The site on this DUF4411 domain-containing protein from the Microgenomates group posed a problem of mixed chemistry: nonpolar side chains, which favor burial, lay among amides and charges of both signs, which need water or a polar partner.

Target sequence: MVNKYIIDANILIDFNDYLPMDIYETQWKMIGDNIENGKIILCEAVFNEIKKSVELKEWLSDFKSLVIPCYENNILVEAKVIVNEYPKLIEVNNPGEQSDPYVIALAKLKGFTVLTNEKYSEGGKKIKIPFICKKLSIKCINTHEFYRIENWKF

Starting 64-residue minibinder: DKRFEAEFILDAQAIKRKIEKLKYAKLKGMSEKEFYSKLRKILKEEGVKDIEKVIEKFIKEYLK

Structure prediction before any mutation:
């Protein structure tokens, strides 16, 4: 009935880079409030992918108990199905955690809308989240679409 | 094959994270018996062959 949105790691990283928390307090508070009330879903792989910013890690730590497990059961199986069909989603030489397959898998299995600022691309050497979402009939929106749907005004 | 590599990466990430959580539980007071029982379950569920050999190697490294 009420839409739930699963957020990718790059949105949080980009917000931290471009929206200083001391200047954009209202926006960061609204994001946090919606993680707390369950409207914005934070999965374990996204939580684990965020390593570089001490500030962002500290901010995320308040929500650790709300993080959704994703490395077991049918979620891992579905993530593997996705990367089998779209292997270019994975960067084989990347030593860090890669959360995108789990974000898409959870959205498919739980009916979440994917929240990402990745640009749609029909082809190329790297496959992006919006392309796969279209192929799997998963609703996928960016930040501005999310704000309009949820009536966030700043 | 890129498909095999991508699936392998996800499997490796899952095993790593399950073991790390178990190590934290051990540090927080989980008994040695419970730790190795749960470690065996993880390795079995992930399809690891020769589980007891892996655990034997882990015990030797952990107890040094």
């Amino acid at each position: 009935m009420v839409n739930k949105y699963i957020i990718d790691a790059n949105i949080l990283i980009d917000f931290n880079d471009y929206l200083p928390m001391d200047i954009y307090e209202t926006q960061w508070k609204m994001i946090g409030d919606n993680i707390e009330n369950g409207k914005i879903i934070l999965c374990e792989a996204v939580f684990n992918e965020i390593k570089k910013s001490v500030e962002l890690k500290e901010w995320l730590s308040d929500f650790k108990s709300l993080v959704i497990p994703c490395y077991e059961n049918n979620i891992l199986v579905e993530a593997k199905v996705i990367v089998n069909e779209y292997p270019k989603l994975i960067e084989v030489n990347n030593p860090g955690e890669q959360s995108d397959p789990y974000v898409i898998a959870l959205a498919k299995l739980k009916g979440f809308t994917v929240l990402t600022n990745e640009k749609y691309s029909e082809g190329g050497k790297k496959i992006k989240i919006p392309f796969i979402c279209k192929k799997l009939s998963i609703k996928c929106i960016n930040t501005h679409e999310f704000y309009r749907i949820e009536n966030w005004k700043f | 094959d890129k498909r095999f590599e991508a699936e392998f990466i996800l499997d490796a990430q899952a095993i790593k994270r399950k073991i790390e959580k178990l190590k934290y539980a051990k540090l927080k007071g989980m008994s040695e018996k419970e730790f190795y029982s749960k470690l065996r379950k993880i390795l079995k569920e992930e399809g690891v062959k020769d589980i007891e050999k892996v655990i034997e190697k882990f015990i030797k490294e952990y107890l040094k």

The starting binder laid its first helix across the site. Its A6, I9 and L10 met a largely nonpolar patch that included target V83, I90, V92, P101 and Y102, while its D11, R17 and K21 formed salt bridges with target K80, E97 and E44, respectively. All structures and binding effects were computed, not measured. Each variant was compared with its parent, the best design up to that point.

K2R was expected to bind about as well as the parent. Arginine kept the lysine's packing on target P87, reached K88 and hydrogen-bonded to the I90 backbone. These additions brought no clear benefit, and the replacement was not kept.

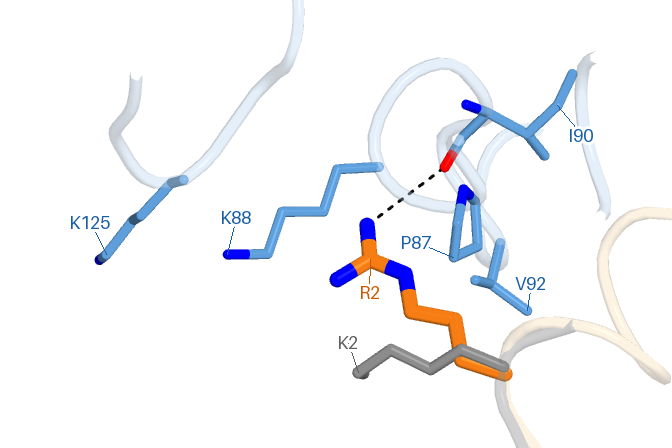
K2R near target P87, K88 and I90, with the old side chain in gray, the new one in orange and target residues in blue. Each close-up shows one of several predicted models, with close polar atoms joined by dashes; only those that persist from model to model count as bonds in the text.

A6G+I9V+A14Y was less likely to bind, by the model, and could not be placed reliably on the target. Binder A6 had packed on target V83, P87 and I90, I9 on I90 and V92, and A14 on Y71 and L76. Glycine and valine may have removed useful packing, or tyrosine may have crowded its neighbors.

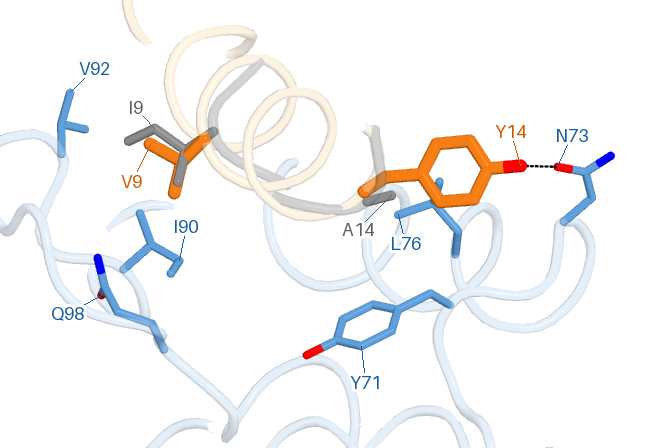
A14Y and I9V with target Y71, L76, I90 and V92.

R3Q left predicted binding essentially unchanged and was not adopted. Glutamine packed on target N84 and P87 as arginine had, suggesting that this contact did not need a positive charge.

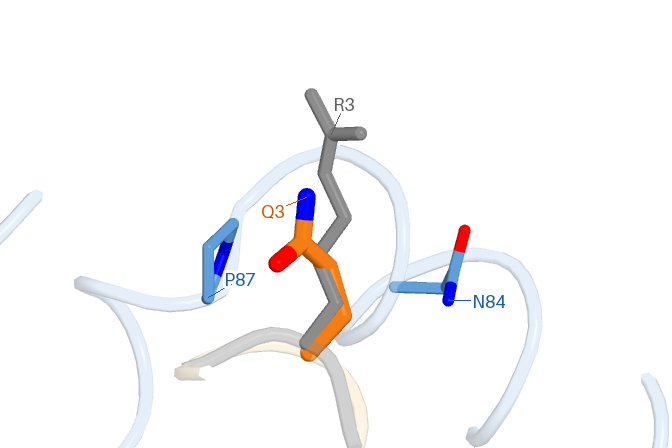
R3Q beside target N84 and P87.

K2Y+L10W+R17L was expected to be a weaker binder, with no dependable bound structure. Binder L10 had been enclosed by target A79, K80, V83, I90, P101 and Y102, a space that may be too tight for tryptophan. The variant also replaced the lysine against target P87 and the arginine paired with E97, so the cause remained open.

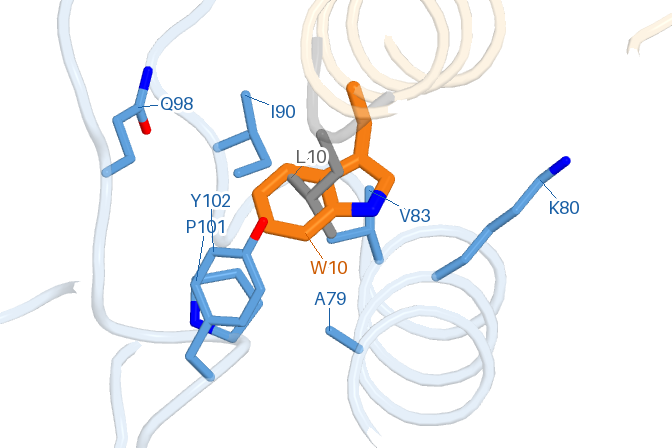
L10W among target A79, K80, V83, I90, P101 and Y102.

For A6R+A14L+R17S, the model saw no real change in the likelihood of binding. Binder R6 preserved the alanine's packing and hydrogen-bonded to target N84 and the V83 backbone. L14 touched target Y71 but no longer L76, and S17 traded the E97 salt bridge for a hydrogen bond to E44. Packing also shifted elsewhere along the helix, and the parent was retained.

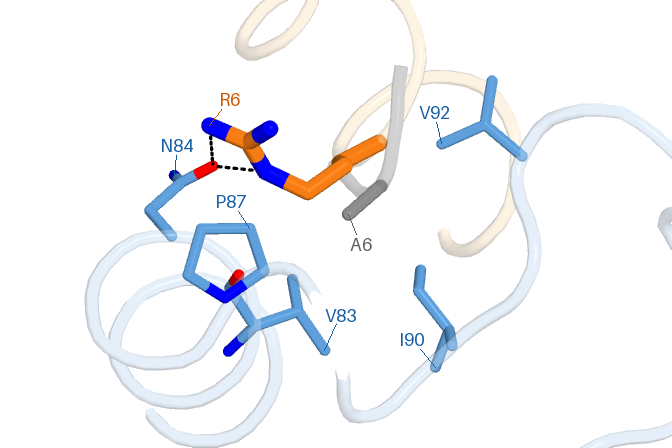
A6R with target V83, N84, P87 and I90.

E7Y+D11Y+Q13S was less likely to bind, by the model, and its position on the target was uncertain. The replacements removed the carboxylates beside target K80, including that of binder E7, which had hydrogen-bonded to N84. They also shortened binder Q13, which had only grazed target G96, E97, Q98 and Y102.

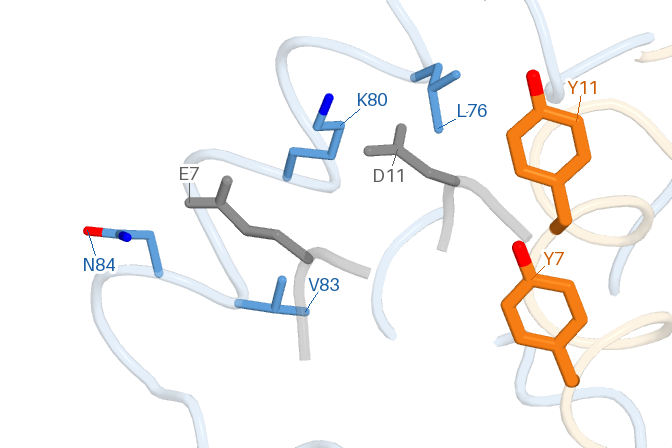
E7Y and D11Y, laid onto the parent's pose, near target K80 and N84.

D11Y alone was also expected to be a weaker binder and gave no reliable complex. Aspartate had formed a salt bridge with target K80, and a bulky aromatic ring was presumably a poor substitute for a compact polar partner. This replacement could have been enough to account for the preceding result.

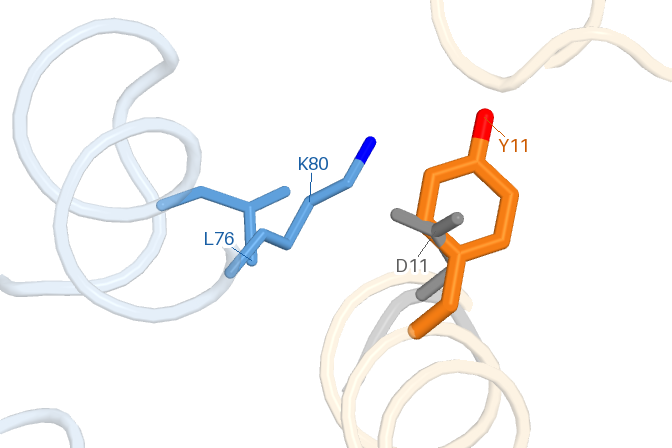
D11Y beside target L76 and K80.

R3A+E7M+K18L was predicted to be on a par with the parent and was not carried forward. Binder A3 still touched target N84, and M7 packed on K80 and N84 without the glutamate's hydrogen bond. L18 lost the lysine's contact with target E72, while E46 in the binder's second helix gained contacts with E72 and N73. The lost interactions appeared dispensable, or were offset.

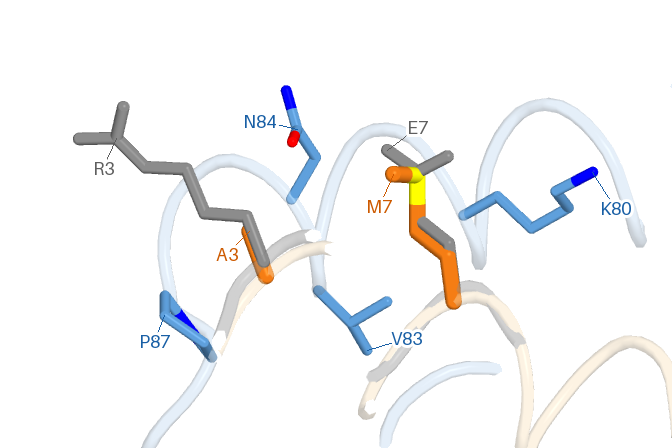
E7M and R3A with target K80, N84 and P87.

The model rated Q13R+A14I+R17Q less likely to bind and found no convincing placement for it. The variant put a branched side chain where alanine had met target Y71 and L76, gave up the salt bridge to E97 and introduced a long cation at binder position 13. Their effects could not be separated.

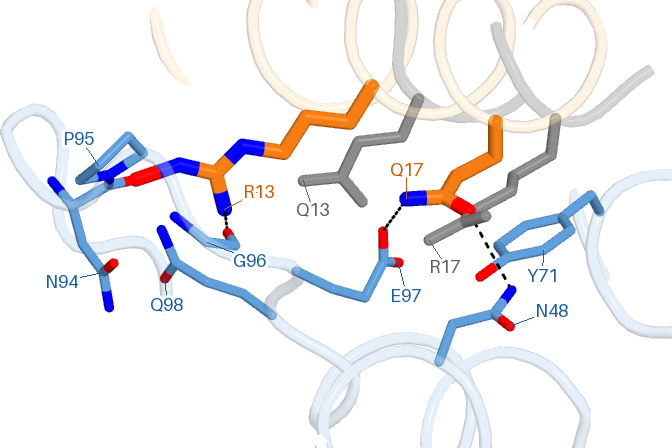
R17Q and Q13R near target N48, Y71, E97 and Q98.

R17S+A25E+I51V was expected to be neither a stronger nor a weaker binder, so the parent stood. Serine again hydrogen-bonded to target E44 and packed on Y71, and binder Q13 gained a hydrogen bond to the Q98 backbone. Binder positions 25 and 51 made no lasting target contact. The arginine's salt bridge thus seemed replaceable by other polar interactions.

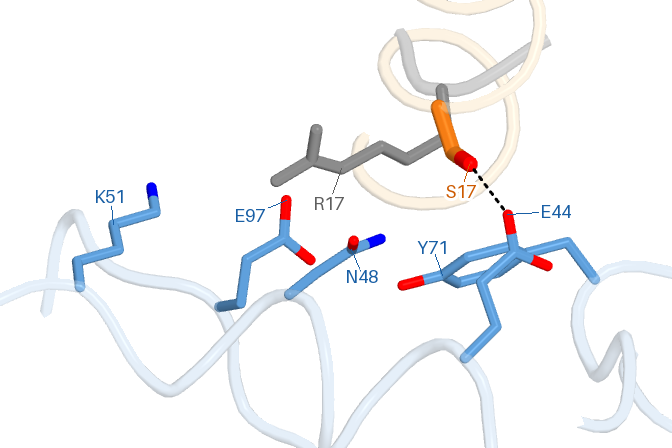
R17S with target E44, N48, K51, Y71 and E97.

A weaker binder was predicted for K2P+A6F+E7D, which had no well-defined bound position. Proline may have disturbed the start of the helix, the rigid phenyl ring may have fitted poorly against target V83, P87 and I90, or aspartate may have fallen short of N84.

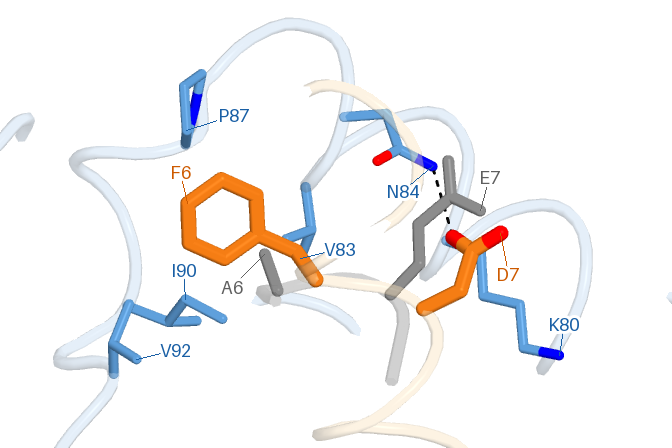
A6F and E7D near target V83, N84, P87 and I90.

E5D+E7Q+Q13A was less likely to bind, by the model, and likewise lacked a reliable placement. Binder E5 had only brushed target V92, Q13 had been similarly peripheral, and glutamine at position 7 could in principle still hydrogen-bond to N84. The parent's contacts did not readily explain the loss.

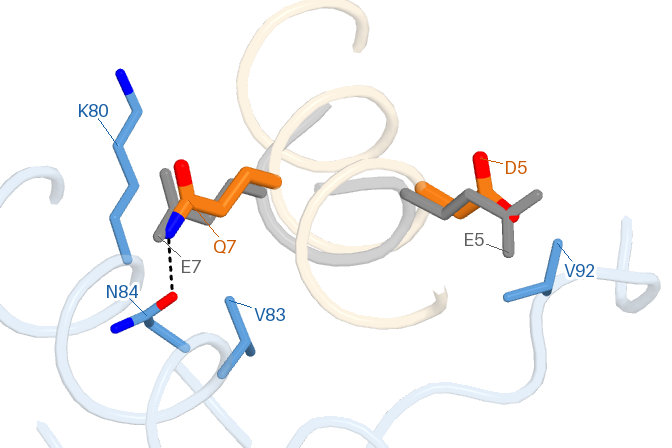
E7Q and E5D with target K80, N84 and V92.

R17L on its own was expected to be a weaker binder, again without a trustworthy complex. Arginine had packed on target N48 and Y71 and paired with E97, despite lying near the like charge of K51. Because serine had been tolerated here, the likely problem was a side chain unable to hydrogen-bond in polar surroundings, more than the loss of charge.

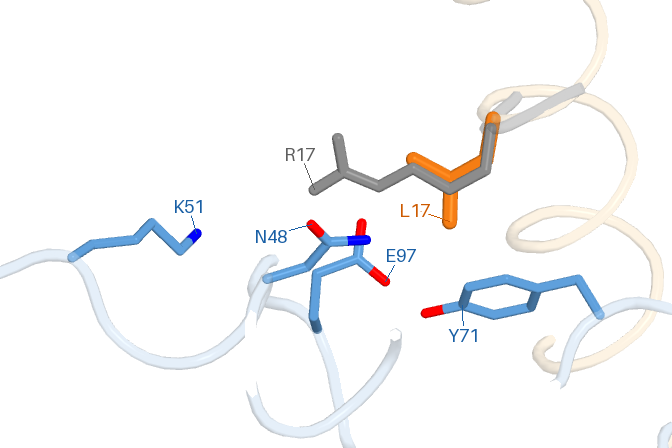
R17L among target N48, K51, Y71 and E97.

Q13A+A14L+K18R lowered the modelled likelihood of binding and left the bound arrangement unresolved. L14 had been tolerated earlier, and arginine preserved the charge that faced target E72. Suspicion therefore fell on the removal of the binder's Q13 amide, though it was not tested alone.

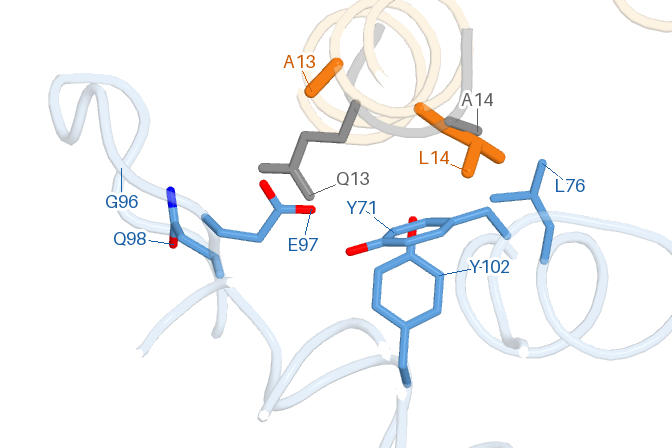
A14L and Q13A, laid onto the parent's pose, with target Y71, L76, Q98 and Y102.

K2E+D11N+A14L was expected to be a stronger binder and became the parent. Binder E2 kept the packing on target P87 and formed a salt bridge with K88, which the original lysine could not do. N11 replaced the salt bridge to target K80 with a hydrogen bond, and L14 packed on L76 but not Y71. Binder Q13 and K16 gained hydrogen bonds to target Y102 and the P95 backbone, respectively, while R3, A6 and E7 lost some packing. Better charge matching was a plausible contributor, but no replacement could be credited individually.

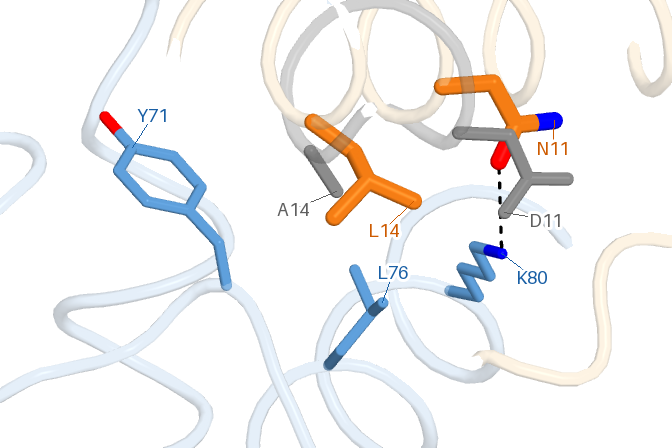
A14L and D11N with target Y71, L76 and K80.

R3Y+E5H+Q13A was far less likely to bind than this new parent, by the model, and could not be positioned with confidence. In the parent, binder R3 hydrogen-bonded to the target N84 backbone, E5 packed on V92, and Q13 hydrogen-bonded to Y102 and the Q98 backbone. Alanine could make neither of the glutamine's bonds, which may have mattered, although the other replacements could also have contributed.

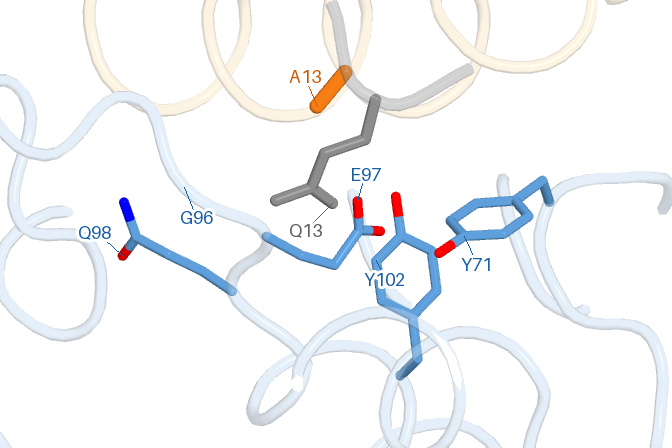
Q13A, laid onto the parent's pose, near target E97, Q98 and Y102.

By the model, R17K+E20K+E46N was more likely to bind, and all three replacements were carried forward. Binder K17 stayed on target Y71 and formed a salt bridge with E44 instead of E97, while position 20 remained without a steady contact. On the second helix, E46 had made only glancing contact, whereas N46 packed on target E72 and L76, hydrogen-bonded to the N73 backbone and bonded to K80 through its own backbone. Removing a negative charge near E72 may have allowed this closer approach. Binder A6, L10 and Q13 also gained packing, although Q13 lost its bond to target Y102.

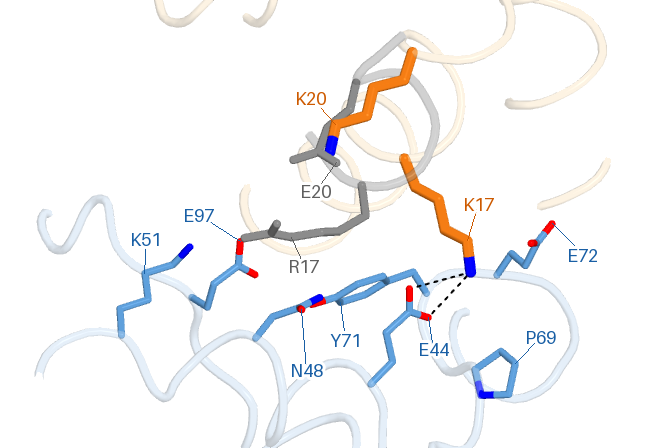
R17K and E20K with target E44, Y71, E72 and E97.

G47E was expected to be a stronger binder still and was kept. The glycine, in the loop after the binder's second helix, had scarcely reached target K80. Glutamate packed on V77 and hydrogen-bonded to K80 through its backbone. No salt bridge appeared, so the gain probably came from added packing and a better-seated loop.

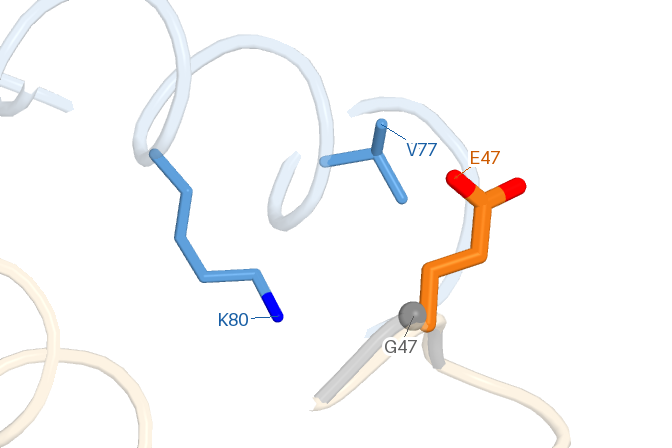
G47E beside target V77 and K80.

The best design overall was K2E+D11N+A14L+R17K+E20K+E46N+G47E, which was expected to be a far stronger binder than the starting design and had a confidently modelled interface.

Final sequence: DERFEAEFILNAQLIKKKIKKLKYAKLKGMSEKEFYSKLRKILKENEVKDIEKVIEKFIKEYLK

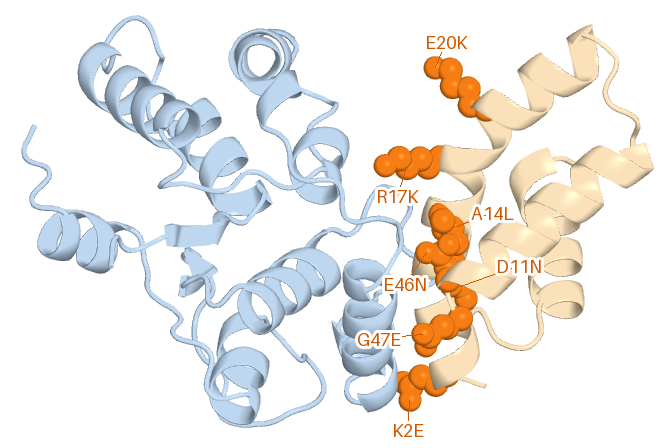
The final complex, with the target in pale blue, the binder in pale orange and side chains that differ from the start as orange spheres.

The predictions favored a helix with an aliphatic center and polar, charge-matched edges. Binder L10 occupied the pocket around target V83, I90, P101 and Y102, supported by A6 and I9, with L14 on L76. At one end, an acid at binder position 2 paired with target K88, and R3 and E7 hydrogen-bonded to N84. At the other, K17 paired with target E44 and E72, and K18 with E72. Between them, compact polar N11 served target K80, and Q13 packed on Y71 and hydrogen-bonded to E97. Binder N46 and E47 extended the interface over target E72, N73, L76 and V77, with their backbones engaging K80.

The clearest choices to avoid were tyrosine at binder position 11 and leucine at 17, each unfavorable on its own. Aromatic residues at 6, 10 or 14 and any replacement of Q13 occurred only in variants predicted to bind more weakly, but always alongside other changes, so the predictions argued against them less firmly.